# Nanobody variants against 2-oxoglutarate carboxylase

Our target is the large subunit of 2-oxoglutarate carboxylase from Bacteroidia, possibly just one domain of it.

Target sequence: MEKKHQQEEYVDFVVTARKYKTLLTAKYKSRPMWHKPSAGDVVSHLPGTIIKIMVEEGQAVEAGQLLLIHEAMKMQNRVVAPISGVVVELNVKEGDKITKNHLMVKIESK

Starting nanobody: EVQLVESGGGVVQPGGSLRLSCAASGFTFRRYDMYWYRQAAGIERELIASISYRGPASYVKSVKGRFTISRDNSENTMYLQMNSLRAEDTGLYYCAKEGGDSSGISGIFEPVSDYWGQGTLVTVSS

Predicted starting complex, target first:
Amino acid sequence: MEKKHQQEEYVDFVVTARKYKTLLTAKYKSRPMWHKPSAGDVVSHLPGTIIKIMVEEGQAVEAGQLLLIHEAMKMQNRVVAPISGVVVELNVKEGDKITKNHLMVKIESK
Amino acid sequence: EVQLVESGGGVVQPGGSLRLSCAASGFTFRRYDMYWYRQAAGIERELIASISYRGPASYVKSVKGRFTISRDNSENTMYLQMNSLRAEDTGLYYCAKEGGDSSGISGIFEPVSDYWGQGTLVTVSS
Repeated sequence: MEKKHQQEEYVDFVVTARKYKTLLTAKYKSRPMWHKPSAGDVVSHLPGTIIKIMVEEGQAVEAGQLLLIHEAMKMQNRVVAPISGVVVELNVKEGDKITKNHLMVKIESK
Repeated sequence: EVQLVESGGGVVQPGGSLRLSCAASGFTFRRYDMYWYRQAAGIERELIASISYRGPASYVKSVKGRFTISRDNSENTMYLQMNSLRAEDTGLYYCAKEGGDSSGISGIFEPVSDYWGQGTLVTVSS
């Protein structure tokens, strides 16, 4: 059985996000690099508040680089770049209260 | 036990440079992201720079282009090179380790109690 409901959701989210980032990186590197909108899309998985932003629009980033801190359910979460590329959209600012499935950052690979 | 010891602070004139160090012990340094925070008088401690265990760094807007975070995994040490210092950079500077203690689920901003007692003071004044 998994942990308590809230801790279970946080742990599963973080673990799943790390697995997905690893799989996304390997998957996209092994496939043709055509334009695929979801590859560099950094979407919130929970409602929450943007605590700190560590990047700007137009900035080059590497996979795993910290983009922002998102607080959900009293836990601050590191939101990292899923791919290397350039931040083409930064759709949040510090203090924003965002919903689930909000596109926070869009990265386009180079 | 985790210990983080900051050093390298001092008094400099505007436009000057300082290099801060964070000596780490009690954990496998190379496996963790590391951070620099600063605290100006009357203000909450704020994250200013981050370095991934793989090397990539991120910065808040106010220091980007002037500060460079780096790490030396063979010496278990993190650095912050501060150039073009301004009066508003004055404050106490703290290093922090990525969270991963008994609370396990908490974000990266939970305090590591071993470094809350000191910090290293940077004063930028003419």

Every structure and binding effect here is computed, and none has been measured.

## S52D/A57T/S106E/F109E

We begin with the starting nanobody as our template, the best design so far. In CDR2, its S52 grazes target G64, and its A57 backbone hydrogen-bonds to target Q65. In CDR3, S106 brushes target Q76, while F109 has no regular partner.

Together, these replacements are predicted to be damaging. No reliable pose emerges, so we cannot tell whether the added negative charge is responsible.

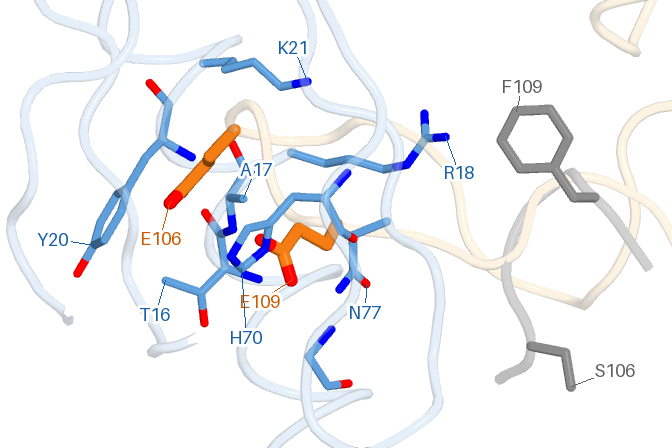
F109E and S106E overlaid on the template's pose near target R18, K21 and H70, with old side chains gray, new ones orange and target residues blue. Here and below, any dashes link polar atoms that lie close in one sampled model; the text counts only contacts that most of the models share.

## S58M/I108Q

Binder S58 rests against target M54 and L66 and hydrogen-bonds to target Q65 and the L66 backbone. Binder I108 leans on target I69.

This variant is also predicted to be damaging, and its placement is uncertain. Methionine may crowd the serine's site, or glutamine may suit a nonpolar neighbor poorly.

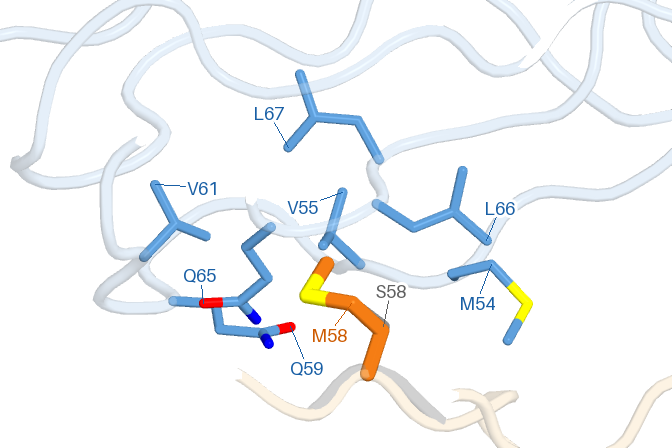
S58M overlaid on the template's pose among target M54, Q65 and L66.

## S58A

Now take that serine alone, with its bonds to target Q65 and L66, and remove its hydroxyl.

The replacement is predicted to be tolerated, and without a gain we keep the template. The pose shifts and the hydrogen bonds go, but alanine still touches target M54 and L66. Small size may matter more here than the hydroxyl.

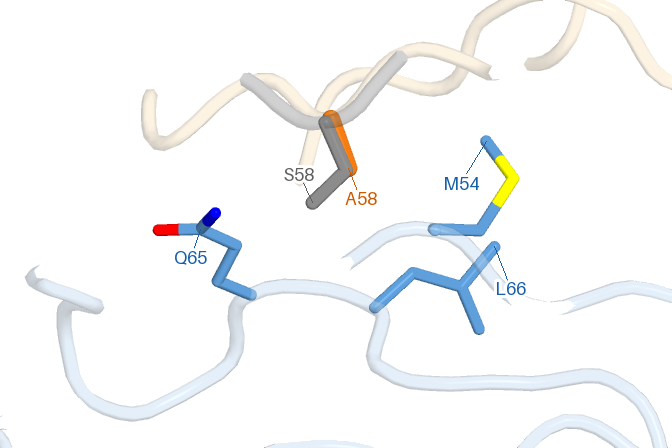
S58A beside target M54, Q65 and L66.

## F109L

What about leucine at binder F109, whose ring has no lasting contact with the target?

The predicted effect is neutral. Leucine meets target Q76 in a shifted pose, a contact that apparently adds little overall.

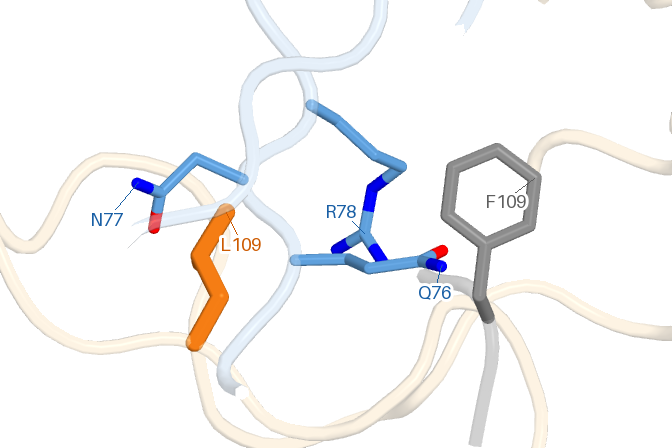
F109L near target Q76, N77 and R78, with the template overlaid on the new pose.

## I108W

Next, binder I108, which lies against target I69, becomes a much larger tryptophan.

The extra bulk is predicted to be tolerated. The nanobody repositions and the ring settles on target H45, perhaps trading one contact for another of similar worth.

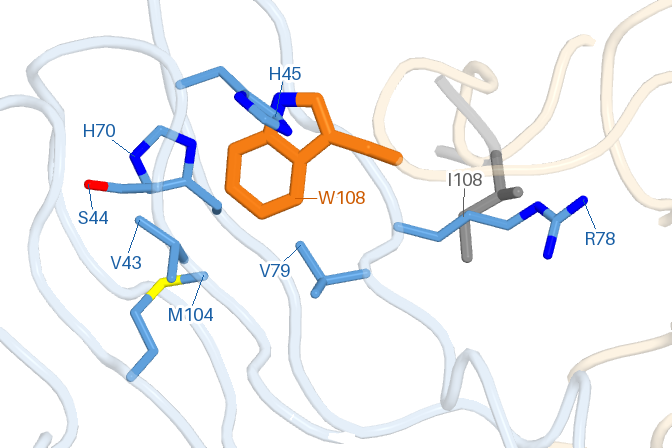
I108W near target H45, H70 and V79, with the template overlaid on the new pose.

## P56Y

Back in CDR2, tyrosine replaces P56, which sits against target E62 and Q65.

Predicted binding is essentially unchanged. Although the pose moves, tyrosine keeps both neighbors, suggesting that proline's rigidity is dispensable here.

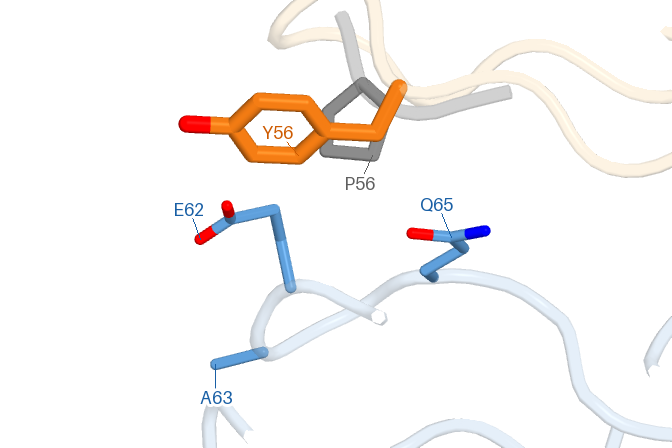
P56Y beside target E62, A63 and Q65.

## S106F

Here the small, polar binder S106, only just reaching target Q76, gives way to phenylalanine.

This too is predicted to be tolerated. In an altered pose the ring finds target H45, as the tryptophan did, so merely touching that histidine seems insufficient for a gain.

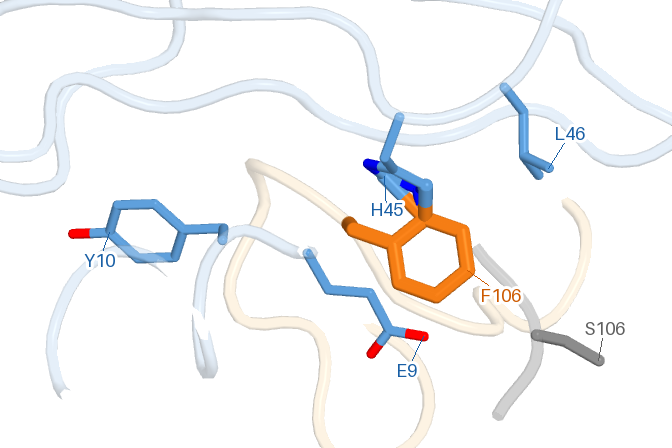
S106F near target H45 and L46, with the template overlaid on the new pose.

## D33Q/A57L/S106L/F109M

In CDR1, D33 forms a salt bridge with target R78. It changes along with binder A57, whose backbone bonds to target Q65, binder S106, which skims target Q76, and the unpartnered binder F109.

The combination is predicted to be damaging, and it yields no dependable pose. Losing the salt bridge is a plausible cause, but any of the replacements could contribute.

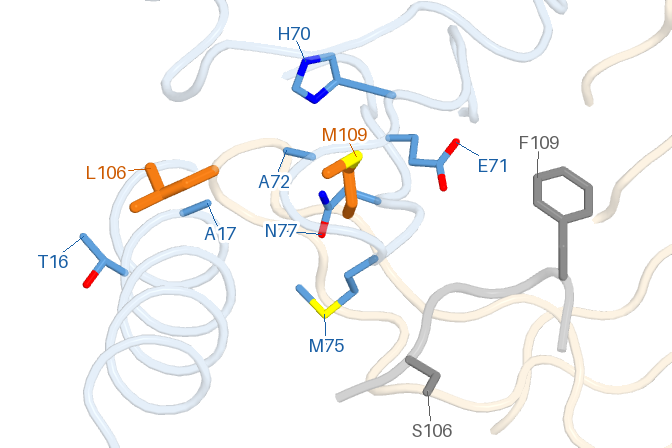
F109M and S106L overlaid on the template's pose near target H70, M75 and N77.

## P56H

We return to binder P56, next to target E62 and Q65, this time with histidine.

The variant is predicted to be tolerated, leaving the starting nanobody as our template. Histidine retains those neighbors, and a shift in pose pairs the backbones of binder E110 and target R78, without evident net benefit.

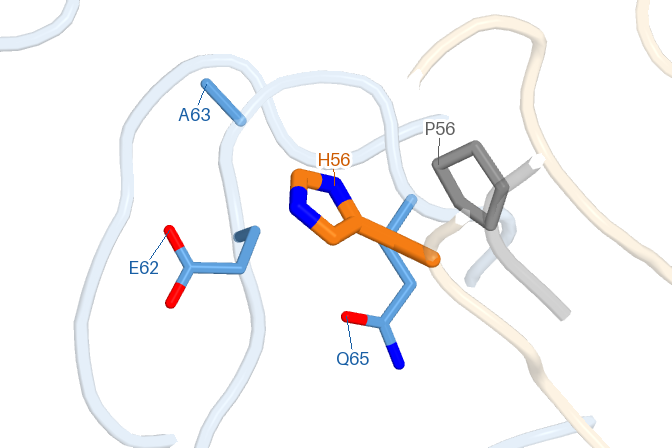
P56H beside target E62, A63 and Q65.

## E98G

In CDR3, E98 makes salt bridges with target R18 and R78. Glycine removes its side chain entirely.

This is predicted to be advantageous, and the variant becomes the template. Glycine hardly reaches target R78, but the pose shifts and binder E110 now forms a salt bridge with that arginine. The old glutamate may have held the nanobody in a less favorable arrangement.

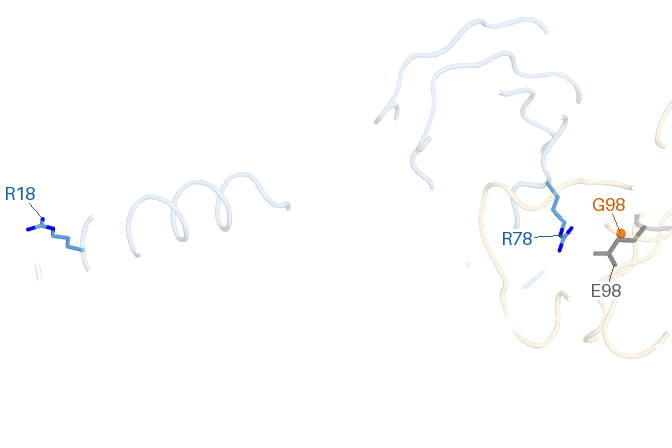
E98G with target R18 and R78.

## P56A/I105R

With E98G in place, we change binder P56, still against target E62 and Q65, and binder I105, which has no consistent contact.

The pair is predicted to be advantageous, and both replacements enter the template. Alanine keeps proline's neighbors, arginine lightly touches target G64 and V80, and binder F109 gains contact with target V79. CDR3 may be seating better, though we cannot credit either replacement alone.

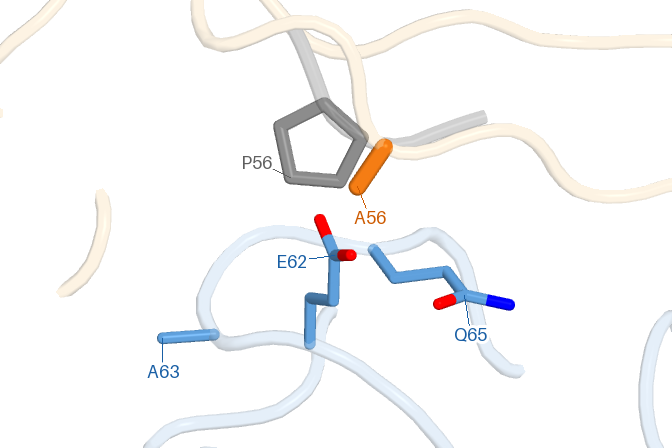
P56A beside target E62, A63 and Q65.

## A56E/P111G

The new binder A56 adjoins target E62 and Q65, while the backbone of binder P111 hydrogen-bonds to target R78.

Replacing both is predicted to be severely damaging. Without a trustworthy pose we can only infer why: glutamate could repel target E62, and glycine could loosen CDR3.

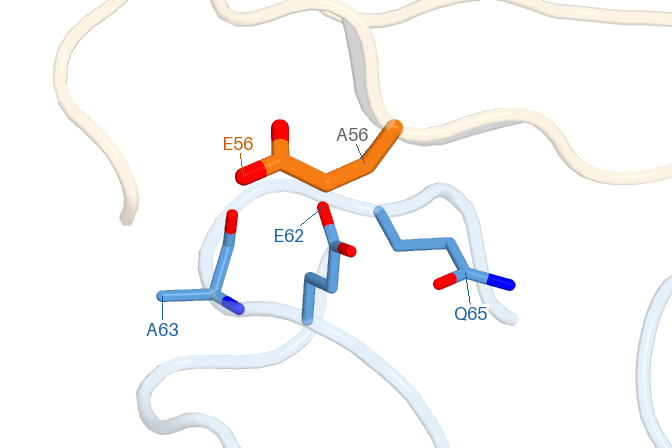
A56E overlaid on the template's pose near target E62, A63 and Q65.

## Y35W/S52T/Y59K/F109Y

Binder Y35 lies against target R78 and hydrogen-bonds to it. Binder S52 and Y59 graze target G64 and M54, respectively. Binder F109 now nestles among target H45, H70, N77 and V79.

We get a strongly damaging prediction, with no clear placement. Tryptophan might disturb the fit around target R78, but nothing here separates its effect from the others.

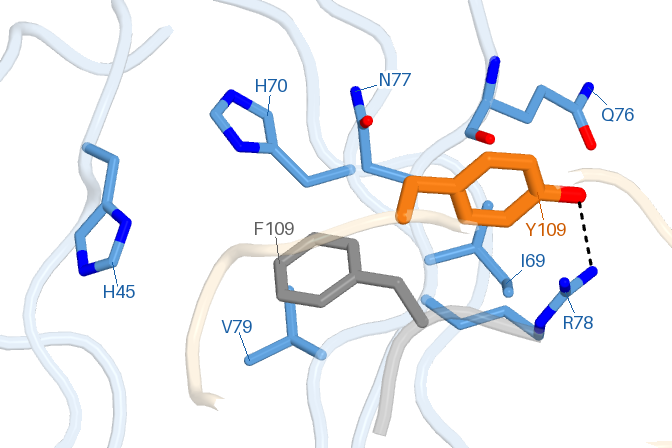
F109Y near target H45, H70, N77 and V79.

## G98P/F109Y/E110T/S113Y

These replacements all fall in CDR3. G98 lacks a stable contact, and F109 sits among target H45, H70, N77 and V79. Binder E110 rests on target R78 and pairs with its backbone, while binder S113 just brushes that arginine.

The variant is predicted to be strongly advantageous, and we carry all four forward. Binder Y109 keeps the ring's contacts and adds hydrogen bonds to target H70 and the backbone of target H45. Binder T110 preserves the backbone pairing, and P98 grazes target R78. Binder Y113 and P111 both meet target M75. P111 loses its bond to target R78, while binder D114 gains a salt bridge there.

A better-fitting loop is the likely explanation. Notice that F109Y also appeared in the previous, damaging variant, so neither result tells us its worth alone.

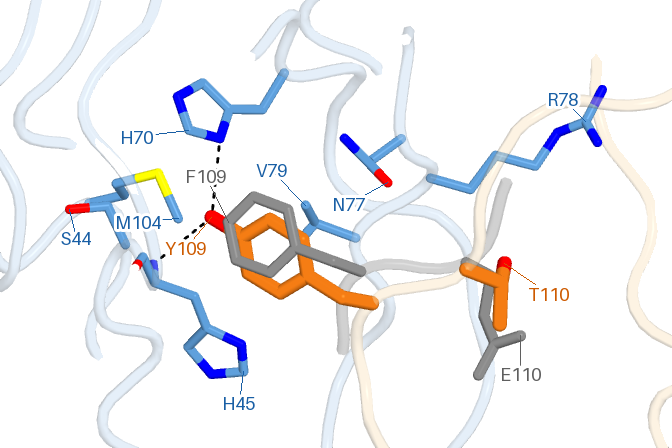
F109Y and E110T with target H45, H70, R78 and V79.

## Y35Q

On this template, glutamine replaces binder Y35, which both presses against target R78 and hydrogen-bonds to it.

That single replacement is predicted to be highly damaging. Glutamine scarcely reaches the arginine. Although binder P98 now lies against target R78, binder Y37 loses its hydrogen bond there, and binder I108 no longer rests on target V80. The tyrosine probably helps position the arginine and the surrounding interface.

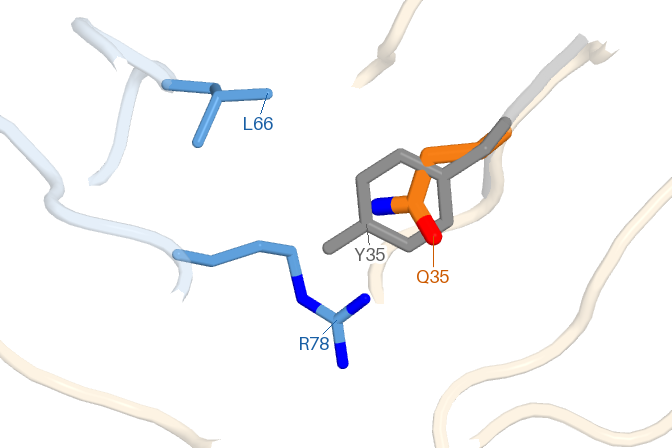
Y35Q with target L66 and R78.

## Y35F/S50D/Y59L/D114I

Binder Y35 and D114 hold target R78 through a hydrogen bond and a salt bridge, respectively. Binder S50 touches target L66, and binder Y59 pairs backbones with target M54.

The predicted effect is again severely damaging. Phenylalanine still touches target R78 but cannot hydrogen-bond, and isoleucine finds no steady partner. Aspartate sits against nonpolar target L66, while the new leucine only skims target M54. Binder Y37, K64 and V112 also lose hydrogen bonds to target R78, Q59 and Q76, respectively. Stripping the arginine of polar partners and placing a charge by a leucine could both be costly.

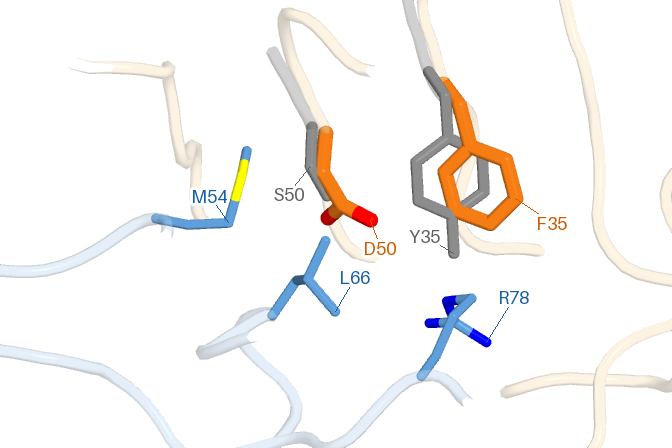
S50D and Y35F with target M54, L66 and R78.

## S52G/R105L/Y113K/D114S

Binder S52 grazes target G64. Binder R105 and Y113 rest on target V80 and M75, respectively, and binder D114 bridges to target R78.

This variant is predicted to be very damaging, so the template stands. No convincing pose is available, though loss of the salt bridge or the aromatic contact could explain the result.

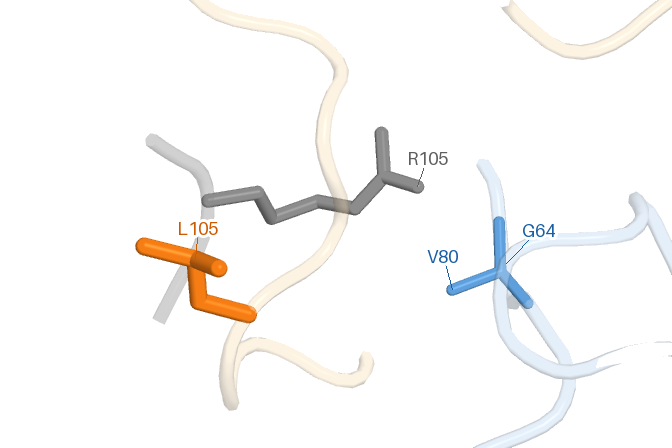
R105L overlaid on the template's pose near target G64 and V80.

## P56A/E98P/I105R/F109Y/E110T/S113Y

Our best design overall carries these replacements and is predicted to be strongly advantageous over the start, with a confidently modelled interface.

Final nanobody: EVQLVESGGGVVQPGGSLRLSCAASGFTFRRYDMYWYRQAAGIERELIASISYRGAASYVKSVKGRFTISRDNSENTMYLQMNSLRAEDTGLYYCAKPGGDSSGRSGIYTPVYDYWGQGTLVTVSS

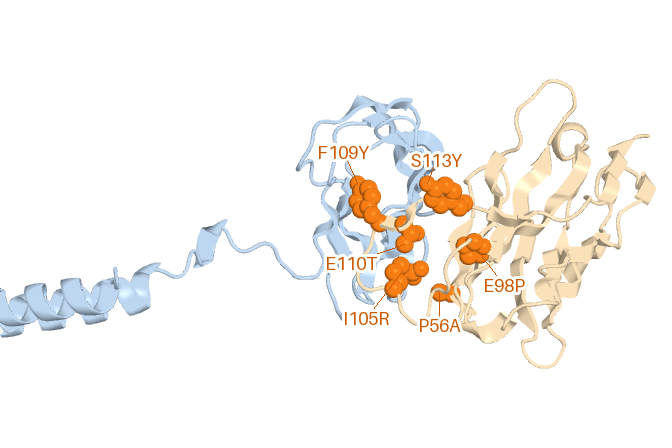
The whole final complex, with the target pale blue, the binder pale orange and side chains that differ from the start as orange spheres.

So what does this target want? The predictions favor surrounding target R78 with binder tyrosines at 35 and 37 and an aspartate at 114. Of these, only Y35 was tested alone.

They also favor a CDR3 whose backbone at 108, 110 and 112 pairs with the target strand at V80, R78 and Q76. Around that pairing, the binder offers a hydrogen-bonding aromatic at 109 to target H45 and H70, and proline at 111 and tyrosine at 113 to target M75. In CDR2, a small residue at 58 suits target M54 and L66, while position 56 accepts varied uncharged side chains.

The predictions argue against glutamate at binder position 98 and glutamine at 35. More tentatively, since those replacements came in groups, they discourage acids at binder positions 50 and 56, a long side chain at 58, glycine at 111 and loss of the acid at 114.